The target is a putative pre-16S rRNA nuclease from Candidatus Peribacteria.

Target sequence: MARLLALDIGTKRTGVAYLDDAVGVPLPLDTLQHRSTAALVAQLEQLIRARSIDQLIIGLPLLPSGEEGSQARLVRSVAAEIGSLGLPILLKDERYTTPRGPQSDPDAIAALNLLSTVIPKHQEDC

Starting nanobody binder, numbered sequentially along the chain: DVQLQESGGGLVQAGGSLRLSCAASGSIDDFLLIGWWRQAPGKEREFVARILDSGSIGLADSVKGRFTISIDSAENTLALQMNRLKPEDTAVYYCFALLYRSYWGQGTQVTVSS

This is the structural model for those sequences.
């Protein structure tokens, strides 16, 4: 049983979704507003503690070519900083994520889509 | 997949020193983060030290001034130099790496006798 947090990291806003694996229903959380990577990391640390998060899923926004642009490098720098918490992190390629939740907050939709890609994968594939 | 193997643990008297090593199967220079965590009996795992891909080094307050973390790129190993060891440093020490996902080693025991 795990409590997962999915992040759609942007330069000023980060979409957030939460899943308690025992409940099985992803929930959007309030979008985080931040002016720096340090501010985002501090907010994430507080959220992780408050929700007893066990695992992070972080979208990696590759260019259509599959190469990394400035957004992917931003995401990697945040992942490196938050990695100091020592909890499992998975960077997930966002290019092929199918949209979910047509009436949800756009930032939350991206984070919810990340969760939908990993719900069947909380078990080891055979 | 990345494999991490710790070595260098053992029994040491308080005030002594040990050097831990972590051998990695993938190139250490590619990791977003590599570092050390420890777990004492009956306690939760806690952060000790890490190096980010930027070169930034972080240490837990409890080990600052006593522990030094470094990478040997030629040997593809992470090292933790532990000086002025205290009984409170007794724990299993785990190597940790972040690439596409988090990886853990199996751990090496460090025991500091008073």
């Amino acid at each position: 049983m795990a409590r997962l947090l999915a992040l759609d990291i942007g330069t000023k806003r980060t979409g957030v979704a939460y899943l308690d694996d025992a409940v099985g229903v992803p929930l959007p959380l309030d979008t985080l507003q931040h002016r720096s990577t340090a501010a985002l990391v501090a907010q994430l640390e507080q959220l992780i503690r408050a929700r007893s998060i066990d695992q992070l899923i972080i979208g990696l926004p590759l260019l259509p070519s599959g190469e990394e642009g400035s957004q992917a490098r931003l995401v990697r720098s945040v992942a490196a900083e938050i990695g100091s918490l020592g909890l499992p992190i998975l960077l997930k390629d966002e290019r092929y994520t199918t949209p979910r939740g047509p009436q949800s907050d756009p930032d939350a939709i991206a984070a919810l889509n990340l969760l939908s890609t990993v719900i069947p994968k909380h078990q080891e594939d055979c | 997949d990345v494999q991490l193997q710790e070595s260098g643990g053992g029994l040491v008297q308080a005030g002594g020193s040990l050097r831990l090593s972590c051998a990695a199967s993938g190139s250490i220079d590619d990791f977003l983060l590599i570092g050390w965590w420890r777990q004492a009996p009956g306690k939760e795992r806690e952060f000790v030290a890490r190096i980010l891909d930027s070169g930034s080094i972080g240490l837990a307050d409890s080990v600052k001034g006593r522990f030094t973390i470094s990478i040997d790129s030629a040997e593809n190993t992470l090292a933790l130099q532990m000086n002025r060891l205290k009984p409170e440093d007794t724990a299993v020490y785990y190597c940790f790496a972040l690439l596409y996902r988090s990886y853990w080693g199996q751990g090496t025991q460090v025991t500091v006798s008073s």

All structures and shifts in binding here are computed predictions, not measurements.

## Variant 1: Y100A

Problem: Binder Y100, in CDR3, forms a backbone-to-backbone hydrogen bond with target L91. Is Y100A predicted to compromise binding relative to the starting design, our baseline?

Solution: Yes, it compromises it, and the baseline stays. No reliable binding pose emerges. Alanine keeps the backbone groups, so a longer side chain may help indirectly.

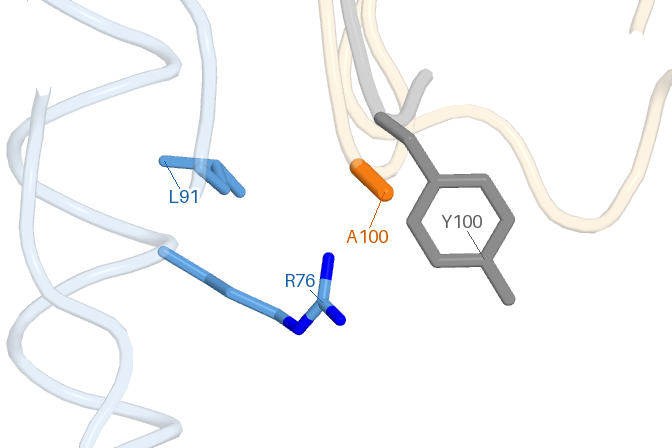
Y100A near target R76 and L91, with the old side chain gray, the new one orange and target residues blue. Here and below, any dashes link polar atoms that lie close in one sampled model; a bond that most other predictions lack is treated as absent in the text.

## Variant 2: R101P

Problem: Binder R101, in CDR3, grazes target I89 and L90. Is R101P expected to impair binding?

Solution: Yes, predicted binding is impaired, so R101 stays. The complex becomes uncertain. Proline removes a long, charged side chain and restricts the backbone, and either could matter.

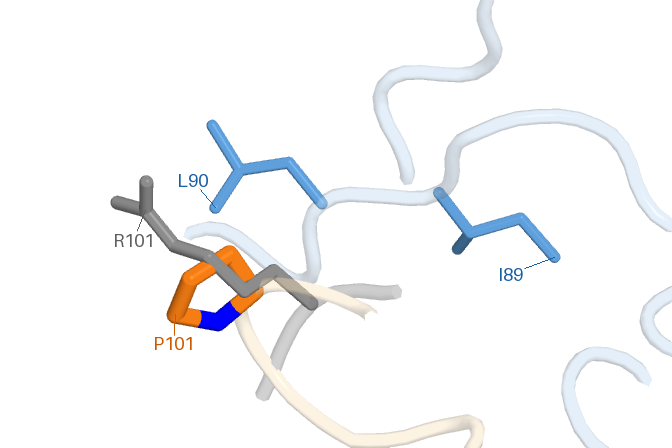
R101P, overlaid on the baseline pose, near target I89 and L90.

## Variant 3: F96Y

Problem: Binder F96, at the base of CDR3, lightly brushes target G83, G86 and L87. Does the F96Y variant hold the target more tightly in the model?

Solution: Seemingly yes, and it becomes the baseline. Y96 hydrogen-bonds to the backbone of target L87. The added hydroxyl probably lets the ring reach a polar partner in this loop.

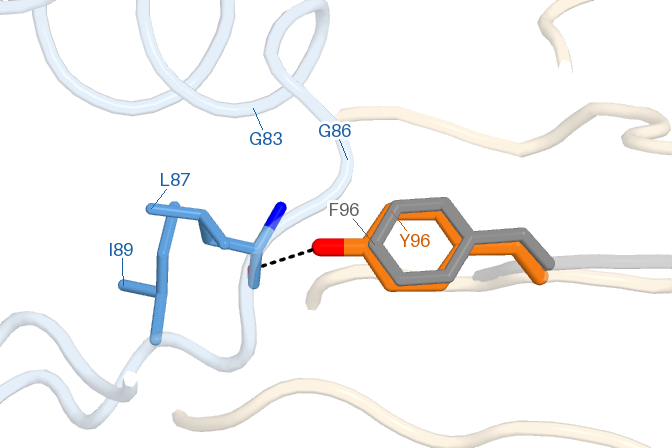
F96Y near target G83, G86, L87 and I89.

## Variant 4: R101L

Problem: In the new baseline, binder R101 rests against target L90. Is R101L predicted to disrupt association?

Solution: Yes, severely, and the change is dropped. The binder has no dependable placement. Leucine might seem a natural partner for target L90, but hydrophobicity apparently cannot replace arginine's reach or charge.

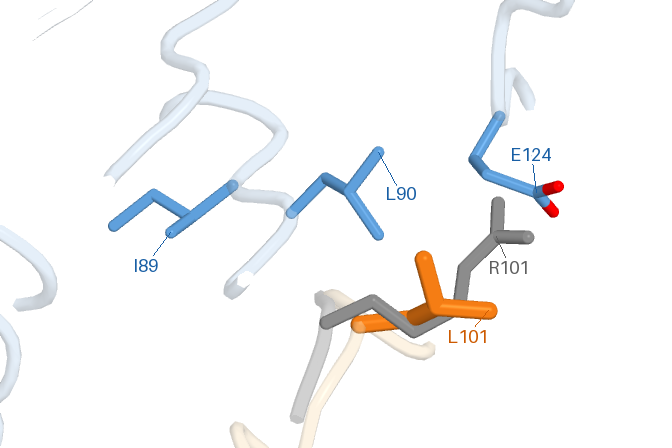
R101L near target I89, L90 and E124.

## Variant 5: R101V

Problem: Valine is a shorter, branched option for binder R101, which lies against target L90. Is predicted binding enhanced by R101V?

Solution: No, it is diminished, and R101 remains. Again the pose is uncertain, consistent with a need for something arginine supplies beyond nonpolar contact.

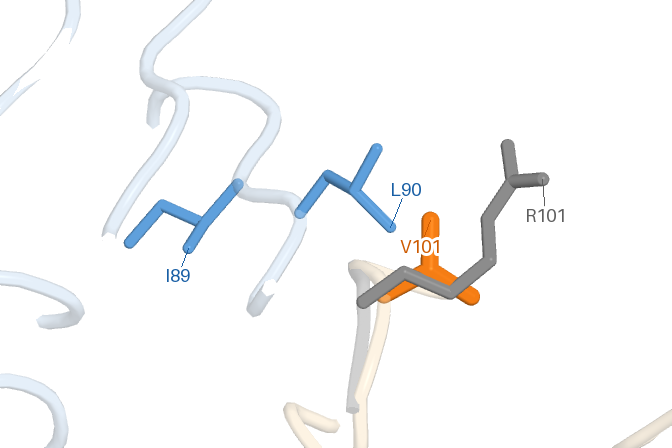
R101V near target I89 and L90.

## Variant 6: L33N

Problem: Binder L33, in CDR1, sits against G83 in the target's helix. Is L33N expected to compromise binding relative to the baseline?

Solution: No, it is a large predicted improvement and becomes the baseline. N33 hydrogen-bonds to target S84 and the backbone of target A80. Binder W37, L52 and Y96 gain packing against target L85, E81 and G83 respectively, although Y96 loses its bond to target L87. The small amide probably satisfies polar groups that leucine cannot, letting the helix settle closer.

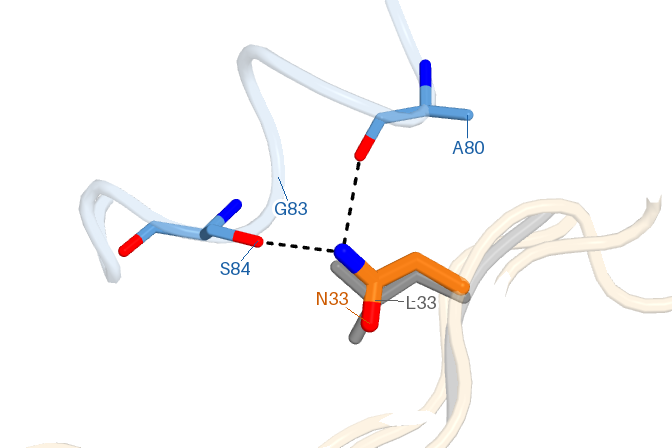
L33N near target A80, G83 and S84.

## Variant 7: Y100E

Problem: Binder Y100 still pairs its backbone with that of target L91. Does Y100E impair binding in the model?

Solution: No, predicted binding improves, and E100 joins the baseline. The same backbone bond persists, so the contacts do not explain the gain. Given alanine's result, a long or polar side chain may help, with no ring required.

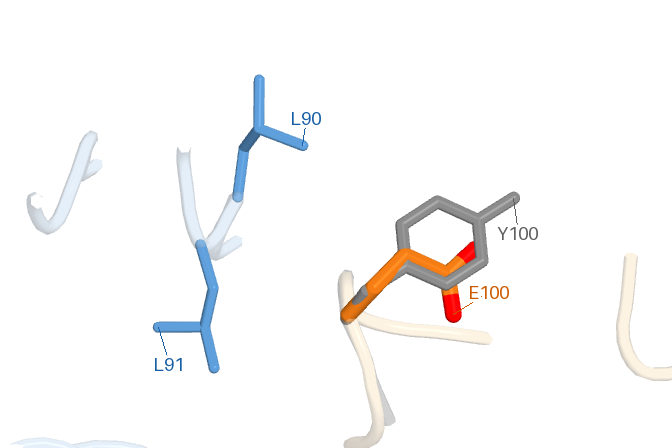
Y100E near target L90 and L91.

## Variant 8: R101Y

Problem: Binder R101 continues to lean on target L90. Is the R101Y variant predicted to hold on more tightly?

Solution: Seemingly not; its modelled grip loosens greatly, so R101 is kept. Y101 also packs against target L90, so that contact alone is insufficient. Arginine's charge or flexibility may be what all these replacements lack.

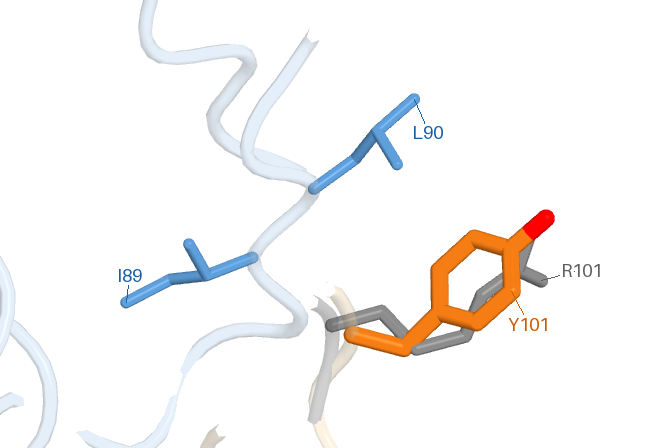
R101Y near target I89 and L90.

## Variant 9: L99R

Problem: Binder L99, in CDR3, makes only glancing contact with target L91. Is L99R expected to disrupt association?

Solution: No, predicted association is essentially unaffected, and the baseline keeps L99. R99 skims target R76 and L91, while binder N33 loses its packing on target A80. This position seems too peripheral for the added charge to matter much.

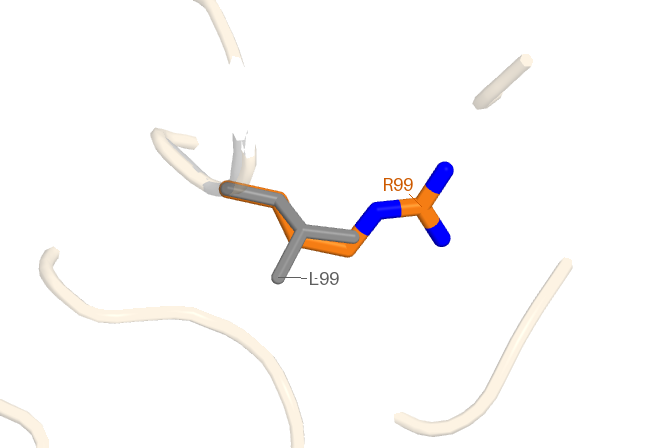
L99R, with no target residue close enough to be drawn.

## Variant 10: L52H

Problem: Binder L52, in CDR2, lies against A80 and E81 of the target's helix. Is computed binding enhanced by L52H?

Solution: No, it is sharply diminished, and L52 stays. No convincing pose is found. A flat, polar ring probably fits over target A80 less well than leucine's aliphatic side chain.

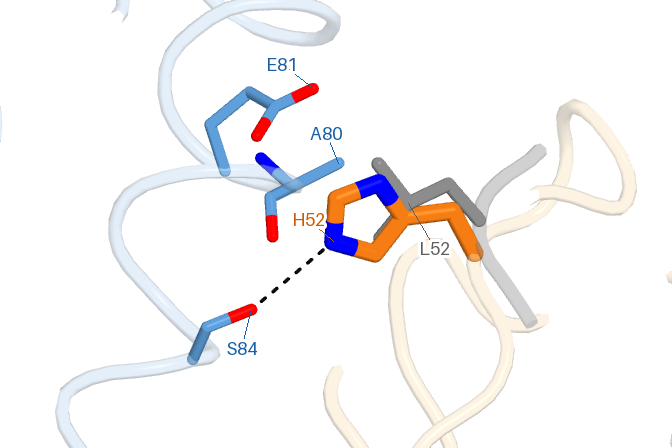
L52H near target A80, E81 and S84.

## Variant 11: S102I

Problem: Binder S102, in CDR3, packs against target P88 and hydrogen-bonds to the backbone of target I89 through both its backbone and its side chain. Is S102I predicted to compromise binding?

Solution: Yes, greatly, so S102 is retained. The binder's placement becomes uncertain. Isoleucine lacks the hydroxyl, and its bulk may also crowd the target's strand.

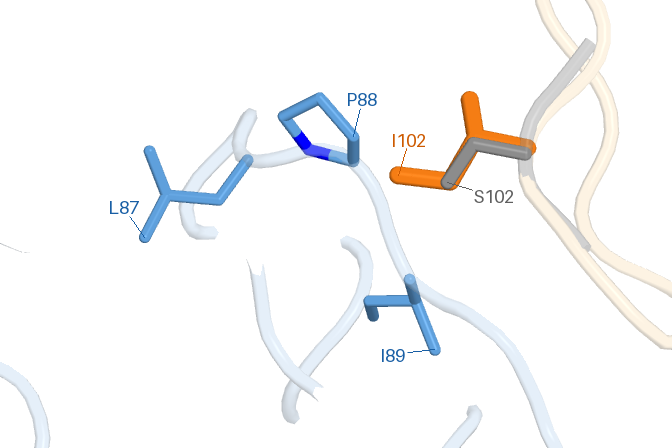
S102I, overlaid on the baseline pose, near target L87, P88 and I89.

## Variant 12: D53M

Problem: Binder D53, in CDR2, only just reaches target A80. Is D53M expected to impair binding?

Solution: No; predicted binding is left intact, but without a gain the baseline keeps D53. M53 makes no consistent target contact, suggesting that neither side chain contributes much.

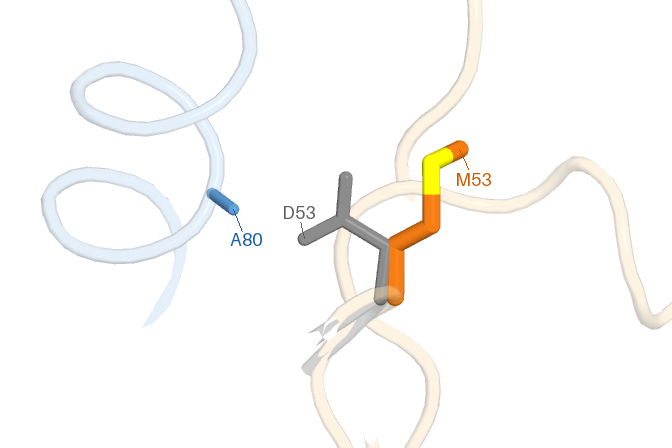
D53M near target A80.

## Variant 13: N33L

Problem: Binder N33 packs against target A80 and hydrogen-bonds to its backbone and to target S84. Does the N33L variant, which restores the original residue, hold on more tightly in the model?

Solution: Seemingly not; its predicted grip loosens, and N33 stays. L33 touches target G83 instead. Binder Y96 regains its bond to the target L87 backbone, but binder W37 and L52 lose their packing on target L85 and E81. This reversal supports the idea that asparagine helps seat the helix.

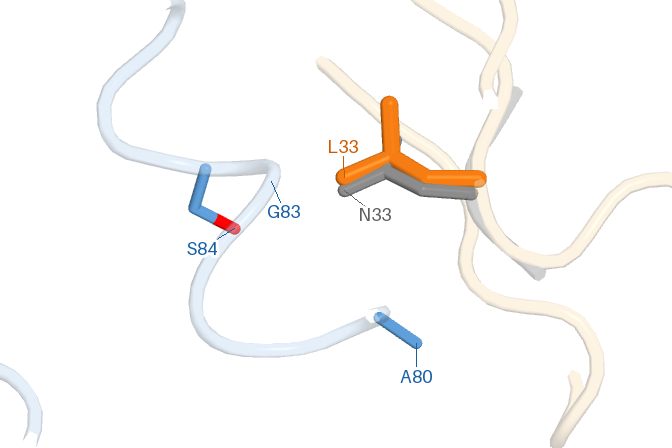
N33L near target A80, G83 and S84.

## Variant 14: L32H

Problem: Binder L32, in CDR1, nestles against R76 and A80 of the target's helix. Is L32H predicted to disrupt association?

Solution: Yes, strongly, and L32 is kept. H32 preserves both contacts and even adds a hydrogen bond to target R76, so the contacts do not explain the loss. Partly burying a polar ring may cost more than the bond returns.

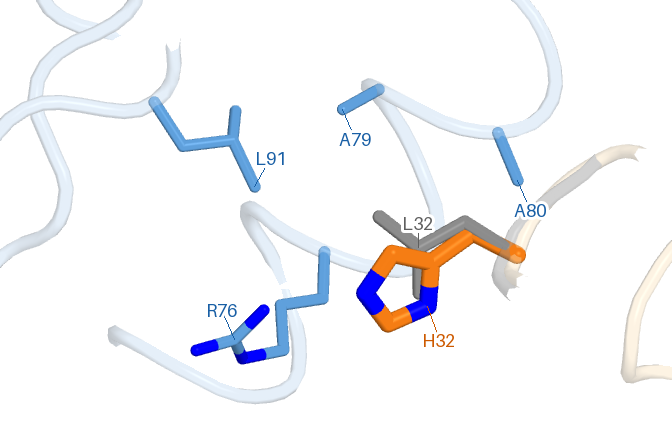
L32H near target R76, A79, A80 and L91.

## Variant 15: S102A

Problem: Binder S102 touches target P88 and uses both its hydroxyl and its backbone to bond with target I89. Is predicted binding enhanced by S102A?

Solution: No, it is greatly diminished, so S102 remains. A102 keeps the packing and the backbone pairing, and binder Y96 gains a bond to the target G83 backbone, but the side-chain bond to target I89 disappears. Since alanine adds no bulk, the missing hydroxyl is the likeliest cause, as it may be for isoleucine.

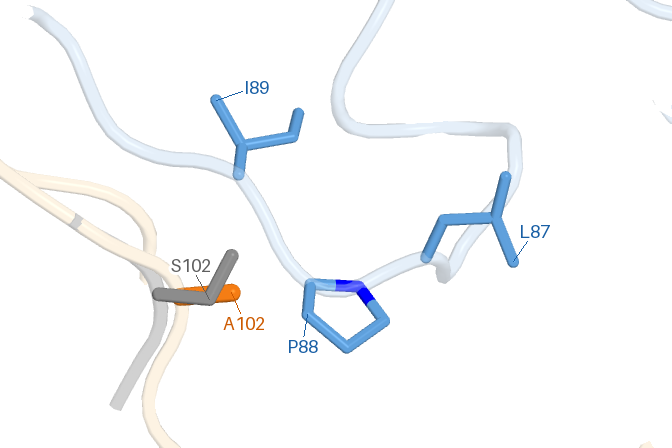
S102A near target L87, P88 and I89.

## Variant 16: L52P

Problem: Binder L52 covers target A80 and E81. Is L52P expected to compromise binding relative to the baseline?

Solution: Yes, by a wide margin, and the change is dropped. The model settles on no reliable pose. Like histidine, proline probably cannot reproduce leucine's fit, and it may also distort CDR2.

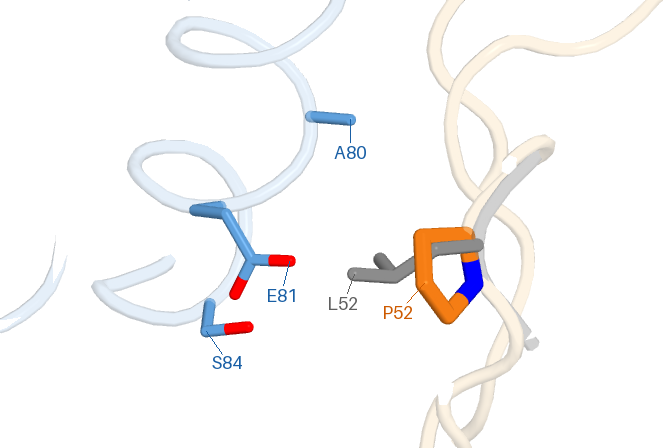
L52P near target A80, E81 and S84.

## What the predictions favor

The best design is variant 7, carrying F96Y, L33N and Y100E. It has a confidently modelled interface and is predicted to bind far better than the start.

Final sequence: DVQLQESGGGLVQAGGSLRLSCAASGSIDDFLNIGWWRQAPGKEREFVARILDSGSIGLADSVKGRFTISIDSAENTLALQMNRLKPEDTAVYYCYALLERSYWGQGTQVTVSS

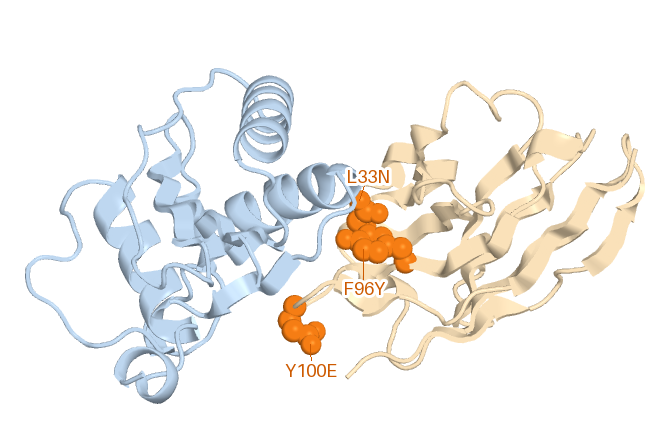
The final complex, with the target pale blue, the binder pale orange and the side chains that differ from the start as orange spheres.

The predictions favor a binder that grips both the target's helix at R76 to L85 and the loop and strand running on to L91. Against the helix, they favor leucine at binder positions 32 and 52, around target A80, and asparagine at 33 to bond with target A80 and S84. Binder W37 packs against target S84 to G86, and binder R50 bonds to target S84, though neither is varied here. Tyrosine is preferred to phenylalanine at binder 96, although its bond to target L87 does not persist.

Along the strand, binder L98 rests on target I89, while the backbones of binder E100 and S102 pair with target L91 and I89. The favored side chains are glutamate at 100, arginine at 101 and serine, with its hydroxyl, at 102. Binder positions 53 and 99 each tolerate the one change tried.

The predictions argue against histidine at binder 32 or 52, proline at 52 or 101, alanine at 100, and nonpolar or aromatic replacements for binder N33, R101 or S102. Here, keeping a contact or adding a hydrogen bond does not by itself ensure better predicted binding.